Researcher: The target is small ribosomal subunit protein bS20, from Bacteria division WOR-3: MLAKKSISSLKRERQNKRRRVRNRSRRAALKTALKRFQTVKSKAEAEKLLDDVQSTIDRSARHNIIHRNTARRLKSRIAREVAQLH

The starting nanobody, numbered sequentially along its chain, is: DVQLVESGGGLVQAGGSLRLSCAASGFTVEYNDMYWGRQAPGKGREWVSGISRGGGDTAYASSVKGRFTISRDNAKNTLYLQMNNLKPEDTALYYCVKFDLALMLNPEDEADAGYWGQGTQVTVSS

Structure prediction before any mutation:
């Protein structure tokens, strides 16, 4: 139980740290994209951002930052919001 | 920093009217989906009425439809709830809520997604 950590265990710990940093950055980028989309007032402005925010959501699902069901709900909500803007 | 300050609550007799106000700062009301929620004593939070950003489509809970009107004044950055024909069952702490897409990222938070003010008390006597 109190044996020294193995070389493979230390390597695994370094890999896990890098993965956690990368995942936090990806989640922050998703939040930034959602915030940018929420700050536009007009349909024309929202439509300019639509491809970028949808791509960011899809990338986030592919990298397991969010569940695919969450991604589906977000895209549905965004499409509805664009339809309601003038 | 998002701030929501509700006002306009009070004690009113059944059949009466009140207008609630929500002064918002740290964001633009017009660019955000906004709603009113309420919490009656000993009960959970209840969605009451919402207004969508931009064009301002409105929706109402069935219990208040036809009696309550949600509106906003974009120049004053303020959300309103006109409450008519008040009933004792409308007694609750009323909250102004700013919806936030980022809160959908955590499914556990979906029911309460948003920034909530401190609330304003509405008490309807019979």
């Amino acid at each position: 139980m109190l044996a020294k950590k193995s070389i493979s265990s230390l390597k695994r710990e370094r890999q896990n740290k890098r993965r956690r940093v990368r995942n936090r950055s990806r989640r922050a980028a998703l939040k930034t994209a959602l915030k940018r989309f929420q700050t536009v007032k007009s349909k024309a402005e929202a439509e300019k951002l639509l491809d970028d925010v949808q791509s960011t959501i899809d990338r986030s699902a592919r990298h397991n930052i969010i569940h695919r069901n969450t991604a589906r709900r977000l895209k549905s909500r965004i499409a509805r919001e664009v339809a309601q803007l003038h | 920093d998002v701030q929501l300050v509700e006002s306009g609550g009070g004690l009113v007799q059944a059949g009466g009217s009140l207008r609630l106000s929500c002064a918002a700062s740290g964001f633009t009301v017009e660019y955000n989906d906004m709603y009113w929620g309420r919490q009656a004593p000993g009960k959970g939070r209840e969605w009451v009425s919402g207004i969508s950003r931009g064009g301002g489509d409105t929706a109402y809970a069935s219990s208040v439809k036809g009696r309550f009107t949600i509106s906003r004044d974009n120049a004053k950055n303020t959300l309103y709830l006109q409450m008519n024909n008040l009933k004792p069952e409308d007694t609750a702490l009323y909250y102004c809520v700013k919806f936030d897409l980022a809160l959908m990222l955590n499914p556990e938070d979906e029911a309460d997604a948003g920034y909530w003010g401190q609330g304003t008390q509405v008490t309807v006597s019979s």

All structures and binding outcomes here are computed, not measured.

Researcher: Is Asp100Ala + Asn106Ser, in the binder's CDR3, a predicted upgrade or downgrade?

Modeller: Neither; a sideways move, so the starting design remains the incumbent. Asp100 only grazes target Gln38, while Asn106 hydrogen-bonds to target Arg27. The variant has no reliable pose to show what replaces these contacts.

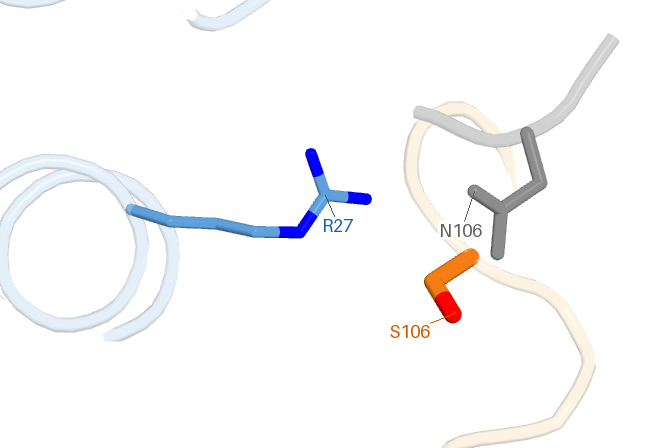
Asn106Ser near target Arg27, with the old side chain gray, the new one orange and target residues blue. These views use one predicted model apiece and draw its polar contacts as dashes; the text goes by what most predictions agree on, which may be fewer bonds.

Researcher: Would Gly55Arg, in CDR2, be preferred over the incumbent?

Modeller: Yes, it is predicted to bind far better and becomes the incumbent. Glycine merely brushes target His86. Arginine lies against target Gln84 and His86, hydrogen-bonds to the Ala83 backbone and pairs its own backbone with that of Gln84. Gripping the end of this helix apparently outweighs the like charge of nearby target Lys43.

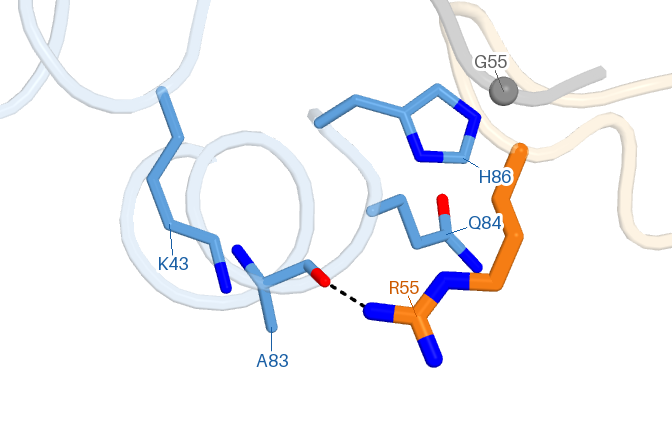
Gly55Arg with target Lys43, Ala83, Gln84 and His86.

Researcher: Tell me plainly whether Asp57Asn + Met104Gln helps or harms.

Modeller: It harms predicted binding greatly. In CDR2, Asp57 hardly meets target Gln84, whereas Met104 in CDR3 nestles against target Arg73, Leu74 and Arg77. Polar glutamine may suit that leucine and the arginines' hydrocarbon stems poorly, but no dependable pose emerges and the substitutions are not separated.

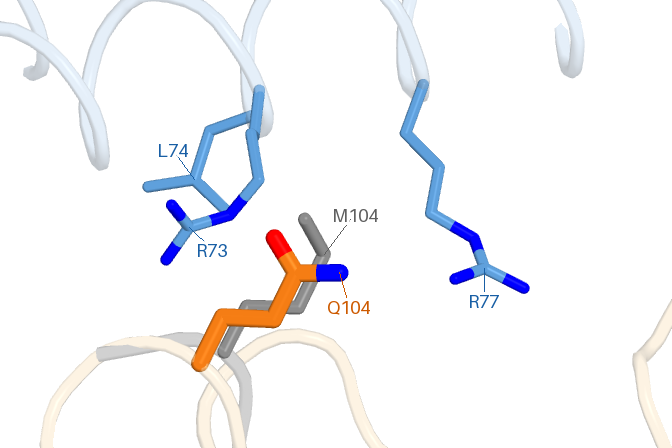
Met104Gln with target Arg73, Leu74 and Arg77.

Researcher: Does Tyr31Met + Tyr35Pro, in CDR1, retain less affinity than the incumbent?

Modeller: Yes, far less is predicted, and the pose is uncertain. The binder's Tyr31 rests on target Lys41, while its Tyr35 makes no lasting target contact. Losing the ring at 31 could matter, as could proline distorting a strand of the nanobody.

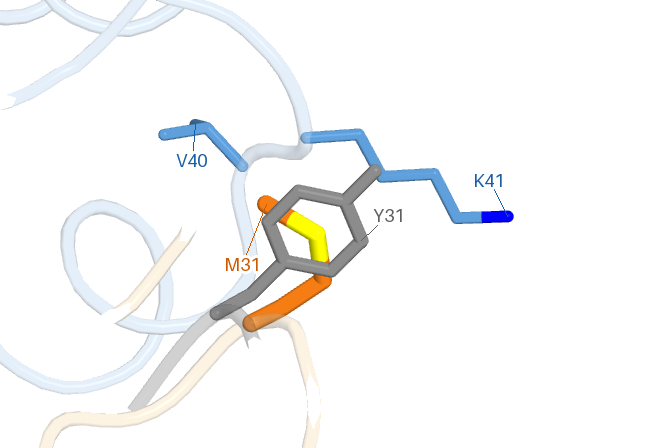
Tyr31Met with target Val40 and Lys41.

Researcher: What is predicted for Phe99Pro + Leu105Ile, in CDR3?

Modeller: Decline, and a steep one. Phe99 leans on target Arg77 and makes a backbone hydrogen bond to Gln38; Leu105 covers target Arg27, Leu30, Lys31 and Leu34. The variant cannot be placed confidently, though proline would remove an aromatic ring and constrain the loop.

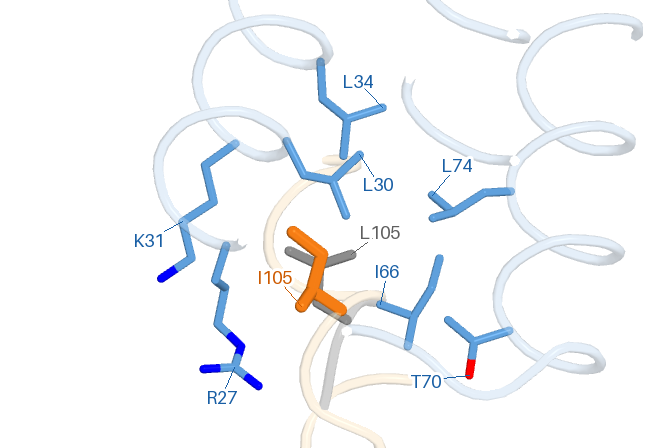
Leu105Ile with target Arg27, Leu30, Lys31 and Leu34.

Researcher: Is Leu105Ile alone an upgrade or a downgrade?

Modeller: Neither in the prediction, so the incumbent stays. Isoleucine keeps target Leu30, Lys31 and Leu34 and trades Arg27 for Ile66. This largely hydrophobic patch seems to accept either isomer, which points to Phe99Pro as the problem in the previous design.

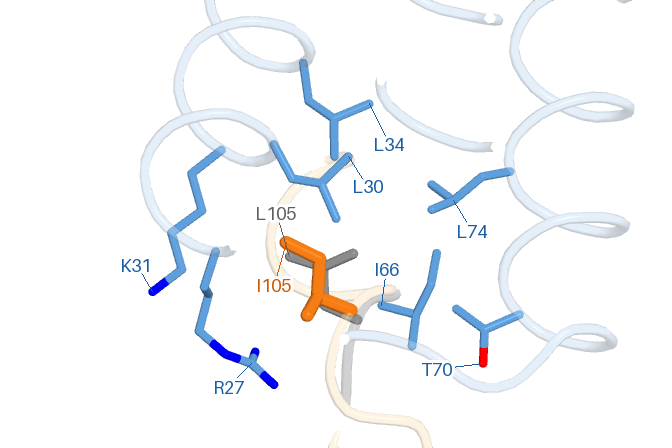
Leu105Ile with target Arg27, Leu30, Lys31, Leu34 and Ile66.

Researcher: Would Tyr31Gln + Arg55Thr be preferred?

Modeller: No, the incumbent is expected to bind far better. Tyrosine's ring on target Lys41 goes, and threonine is probably too short to match arginine across target Ala83, Gln84 and His86. Without a trustworthy pose, either loss could be responsible.

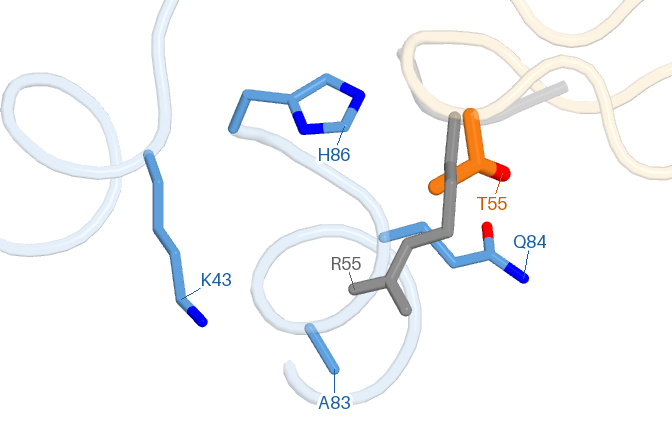
Arg55Thr with target Lys43, Ala83, Gln84 and His86.

Researcher: Does Ala102Trp, in CDR3, help or harm?

Modeller: It does great harm to predicted binding, and no clear pose results. Alanine only skims target Lys31 and Leu34. I infer that the gap beside this helix is too small for tryptophan.

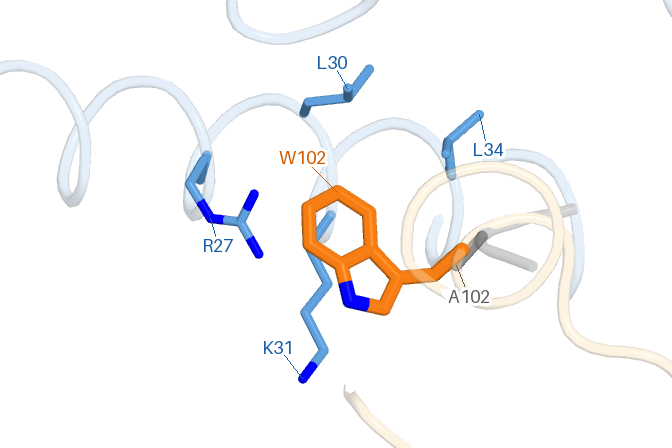
Ala102Trp with target Lys31 and Leu34.

Researcher: Does Asp57Asn + Ala102Val retain less affinity?

Modeller: No, it is predicted to hold more, and both substitutions carry forward. Where aspartate scarcely reached target Gln84, asparagine sits against it and forms a hydrogen bond. Valine meets target Lys31 and Lys35, plausibly filling the gap without crowding it. Binder Asp100 also gains a hydrogen bond to target Gln38, while binder Leu101 leaves target Leu34. Either substitution, or both, may supply the gain.

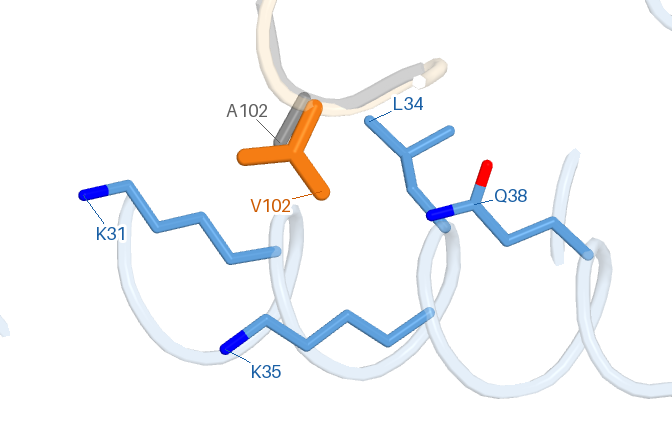
Ala102Val with target Lys31, Leu34, Lys35 and Gln38.

Researcher: A verdict on the expected effect of Asn57Tyr + Val102Tyr?

Modeller: Decline, a large one. Tyr57 still touches target Gln84, but neither it nor binder Ser52 hydrogen-bonds there. Tyr102 keeps target Lys31 and loses Lys35, and binder Asp100 loses its bond to target Gln38. Despite new contacts from binder Phe99 and Leu101, the rings seem to fit worse than the compact side chains.

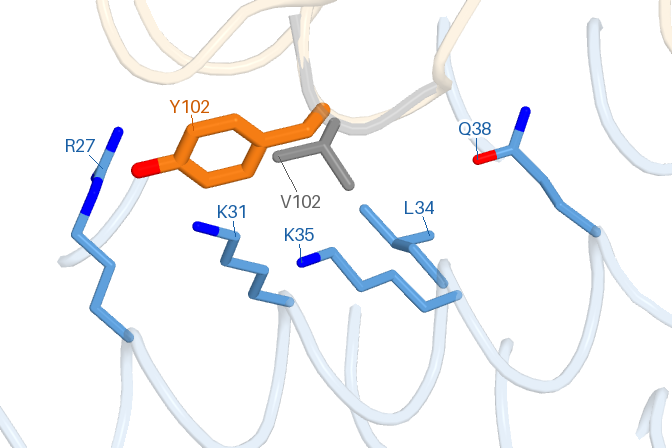
Val102Tyr with target Lys31, Lys35 and Gln38.

Researcher: Is Gly54Gln + Met104Val an upgrade or a downgrade?

Modeller: A big predicted downgrade. In CDR2, Gln54 turns glycine's faint contact into packing on target Leu85 and His86 and bonds to the Lys41 backbone, but binder Arg55 loses target His86 and its backbone bond to Gln84. Val104 keeps target Arg73 and Leu74 without reaching Arg77. Both crowding in CDR2 and the shorter side chain may contribute.

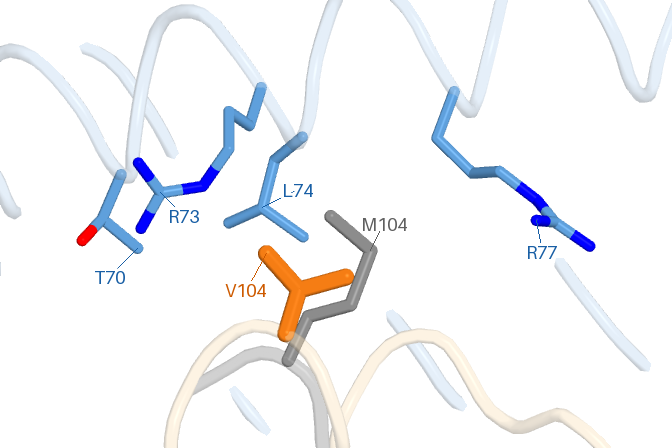
Met104Val with target Arg73, Leu74 and Arg77.

Researcher: Would CDR2's Arg53Gln + Arg55Tyr be preferred?

Modeller: No, the predictions strongly favor the incumbent. Arg53 forms a salt bridge with target Glu81 and bonds to the backbones of Gln38 and Val40; neutral glutamine gives these up, though it still touches Glu81 and bonds to Gln84. Tyr55 keeps only packing on target Gln84, and binder Ser52 and Asn57 lose their bonds to that residue. The loop's polar network appears to unravel.

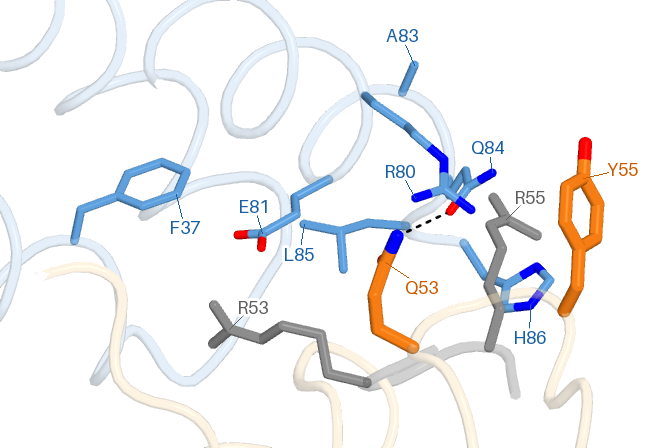
Arg53Gln + Arg55Tyr with target Glu81, Gln84, Leu85 and His86.

Researcher: Plainly, does Leu105Arg + Glu110Asp, in CDR3, help or harm?

Modeller: It harms predicted binding severely, leaving no convincing pose. Arginine would bring positive charge to leucine's place among target Leu30, Lys31 and Leu34. Aspartate, being shorter, might miss the salt bridge Glu110 makes with target Arg73.

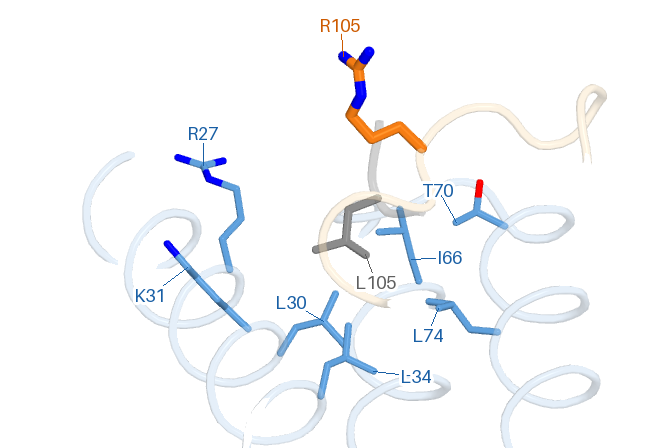
Leu105Arg with target Leu30, Lys31 and Leu34.

Researcher: Does Leu105Ile, now alongside Asn57 and Val102, retain less affinity?

Modeller: No, it is predicted to hold more and becomes the incumbent. Both isomers contact target Leu30, Lys31 and Leu34, so the contacts do not explain the gain. Since it was neutral earlier, its value may depend on the surrounding residues.

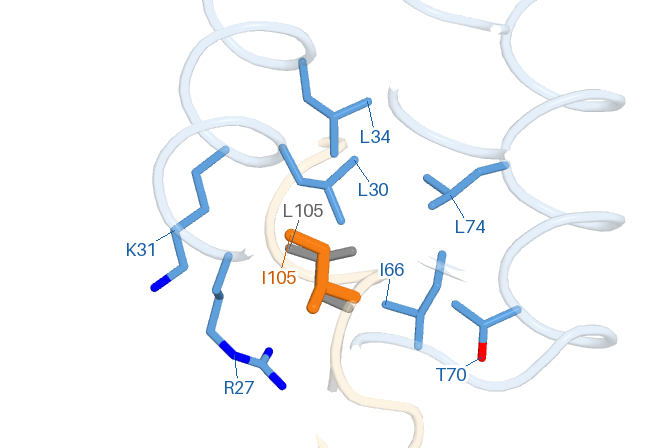
Leu105Ile with target Leu30, Lys31 and Leu34.

Researcher: The prediction for Asn57Ser + Met104Leu?

Modeller: Decline, and a sharp one. Serine bonds to the backbone of target Gln84 but lacks asparagine's packing, while binder Ser52 and Arg55 lose bonds to target Gln84 and Ala83, respectively. Leu104 retains target Leu74 and Arg77 but drops Arg73. Methionine's flexible length may matter, though the two effects are entangled.

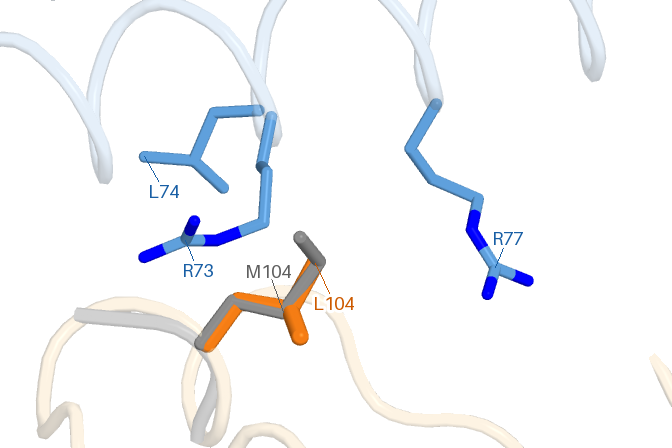
Met104Leu with target Arg73, Leu74 and Arg77.

Researcher: Upgrade or downgrade for Asn57Arg?

Modeller: A predicted downgrade. Arginine still lies against target Gln84 but loses the hydrogen bond, suggesting that asparagine's short amide is better placed to meet the glutamine.

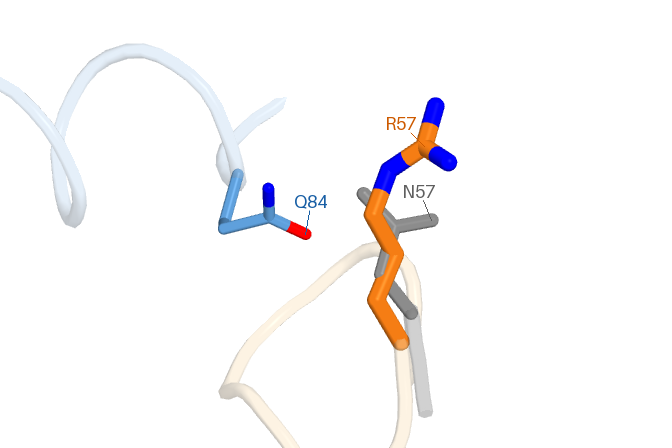
Asn57Arg with target Gln84.

Researcher: Would Tyr31Phe + Ser52Thr be preferred?

Modeller: No, the incumbent is modelled as binding far better. Phenylalanine keeps tyrosine's contact with target Lys41, but threonine touches target Gln84 without serine's hydrogen bond. Binder Arg53 also loses its bond to the target's Val40 backbone, and binder Leu101 leaves target Phe37. These losses may outweigh a new salt bridge from binder Asp109 to target Lys31.

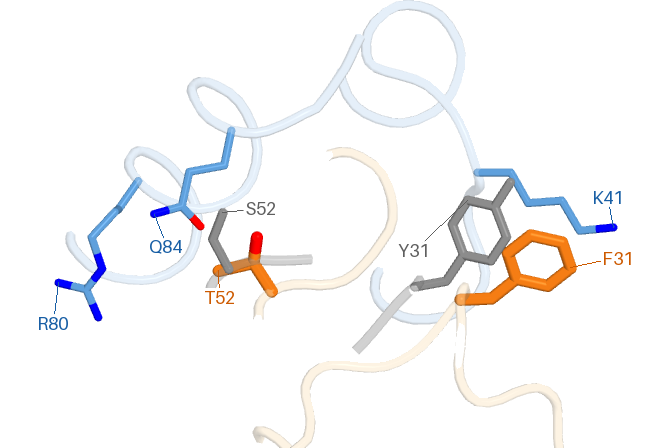
Tyr31Phe + Ser52Thr with target Lys41, Arg80 and Gln84.

Researcher: Does Asn106Asp help or harm?

Modeller: It harms predicted binding greatly. Asparagine now just grazes target Arg27, whereas aspartate forms salt bridges with Arg27 and Lys31, and binder Asp109 and Asp112 pair with target Lys31 and Lys35. However, binder Glu110 loses target Arg73, and binder Arg55 its bond to target Ala83. The new pairs may pull the binder from a better seating.

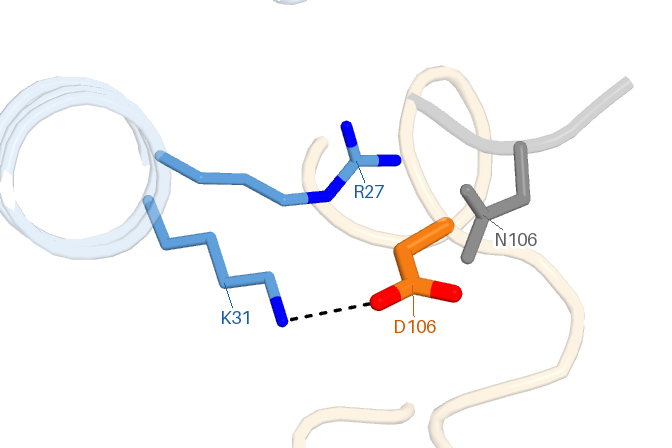
Asn106Asp with target Arg27 and Lys31.

Researcher: Does Asn106Asp + Pro107Val retain less affinity than the incumbent?

Modeller: No, it is predicted to hold more, and both substitutions are kept. Asp106 pairs with target Arg27. Proline barely reaches target Thr70 and Arg73, whereas Val107 makes a backbone hydrogen bond to Arg73. Binder Glu110 switches from target Arg73 to Arg77, and binder Leu101 trades target Phe37 for Leu74 and Ile78. Pro107Val thus reverses the outcome of Asn106Asp alone, perhaps by freeing the loop to settle; valine without the aspartate is untested.

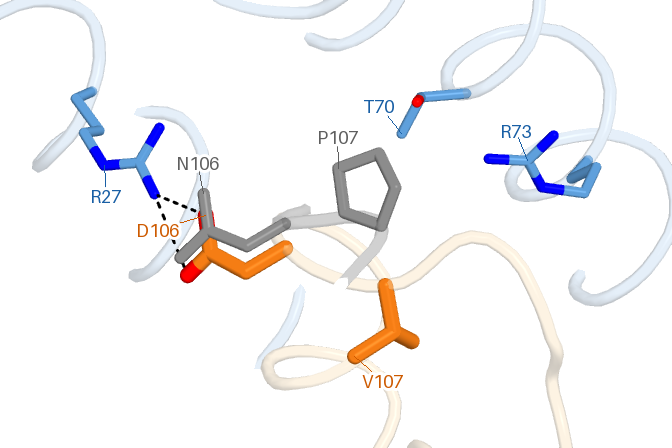
Asn106Asp + Pro107Val with target Arg27, Thr70 and Arg73.

Researcher: Which design is best overall?

Modeller: That last one, carrying Gly55Arg + Asp57Asn + Ala102Val + Leu105Ile + Asn106Asp + Pro107Val. It is predicted to bind far better than the start, with a confidently modelled interface: DVQLVESGGGLVQAGGSLRLSCAASGFTVEYNDMYWGRQAPGKGREWVSGISRGRGNTAYASSVKGRFTISRDNAKNTLYLQMNNLKPEDTALYYCVKFDLVLMIDVEDEADAGYWGQGTQVTVSS

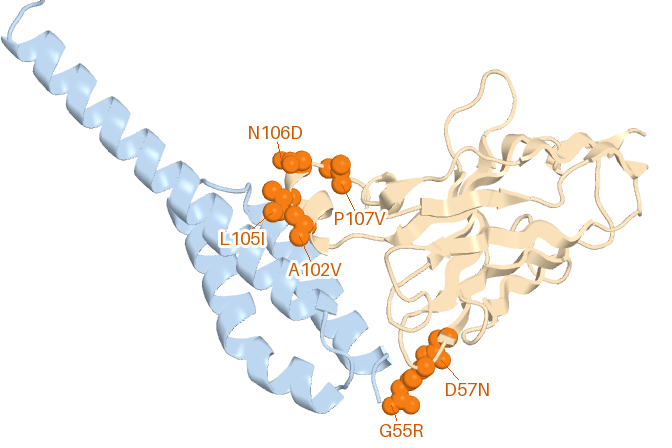
The final complex, with the target pale blue, the binder pale orange and side chains differing from the start as orange spheres.

Researcher: What does this target want from a binder?

Modeller: The predictions favor a hydrophobic CDR3 set against the target's helices: Phe99 on target Arg77, Leu101 among target Leu34, Leu74 and Ile78, a compact Val102 by target Lys31 and Lys35, Met104 across target Arg73, Leu74 and Arg77, and isoleucine or leucine at 105 on target Leu30 and Leu34. Around this core, binder Asp33, Asp106 and Glu110 meet target arginines, with Asp106 favored only alongside Val107.

In CDR2 they favor a polar grip: Arg53 on target Glu81, Arg55 along target Ala83, Gln84 and His86, and small hydrogen-bonding Ser52 and Asn57 on target Gln84. In CDR1, Tyr31 rests on target Lys41.

They disfavor large rings at 102, arginine at 57 and probably proline at 99. Designs replacing Tyr31 or Met104 all fare poorly, though always with a second substitution. Although the target is rich in positive charge, the predictions do not favor adding salt bridges at the expense of existing contacts.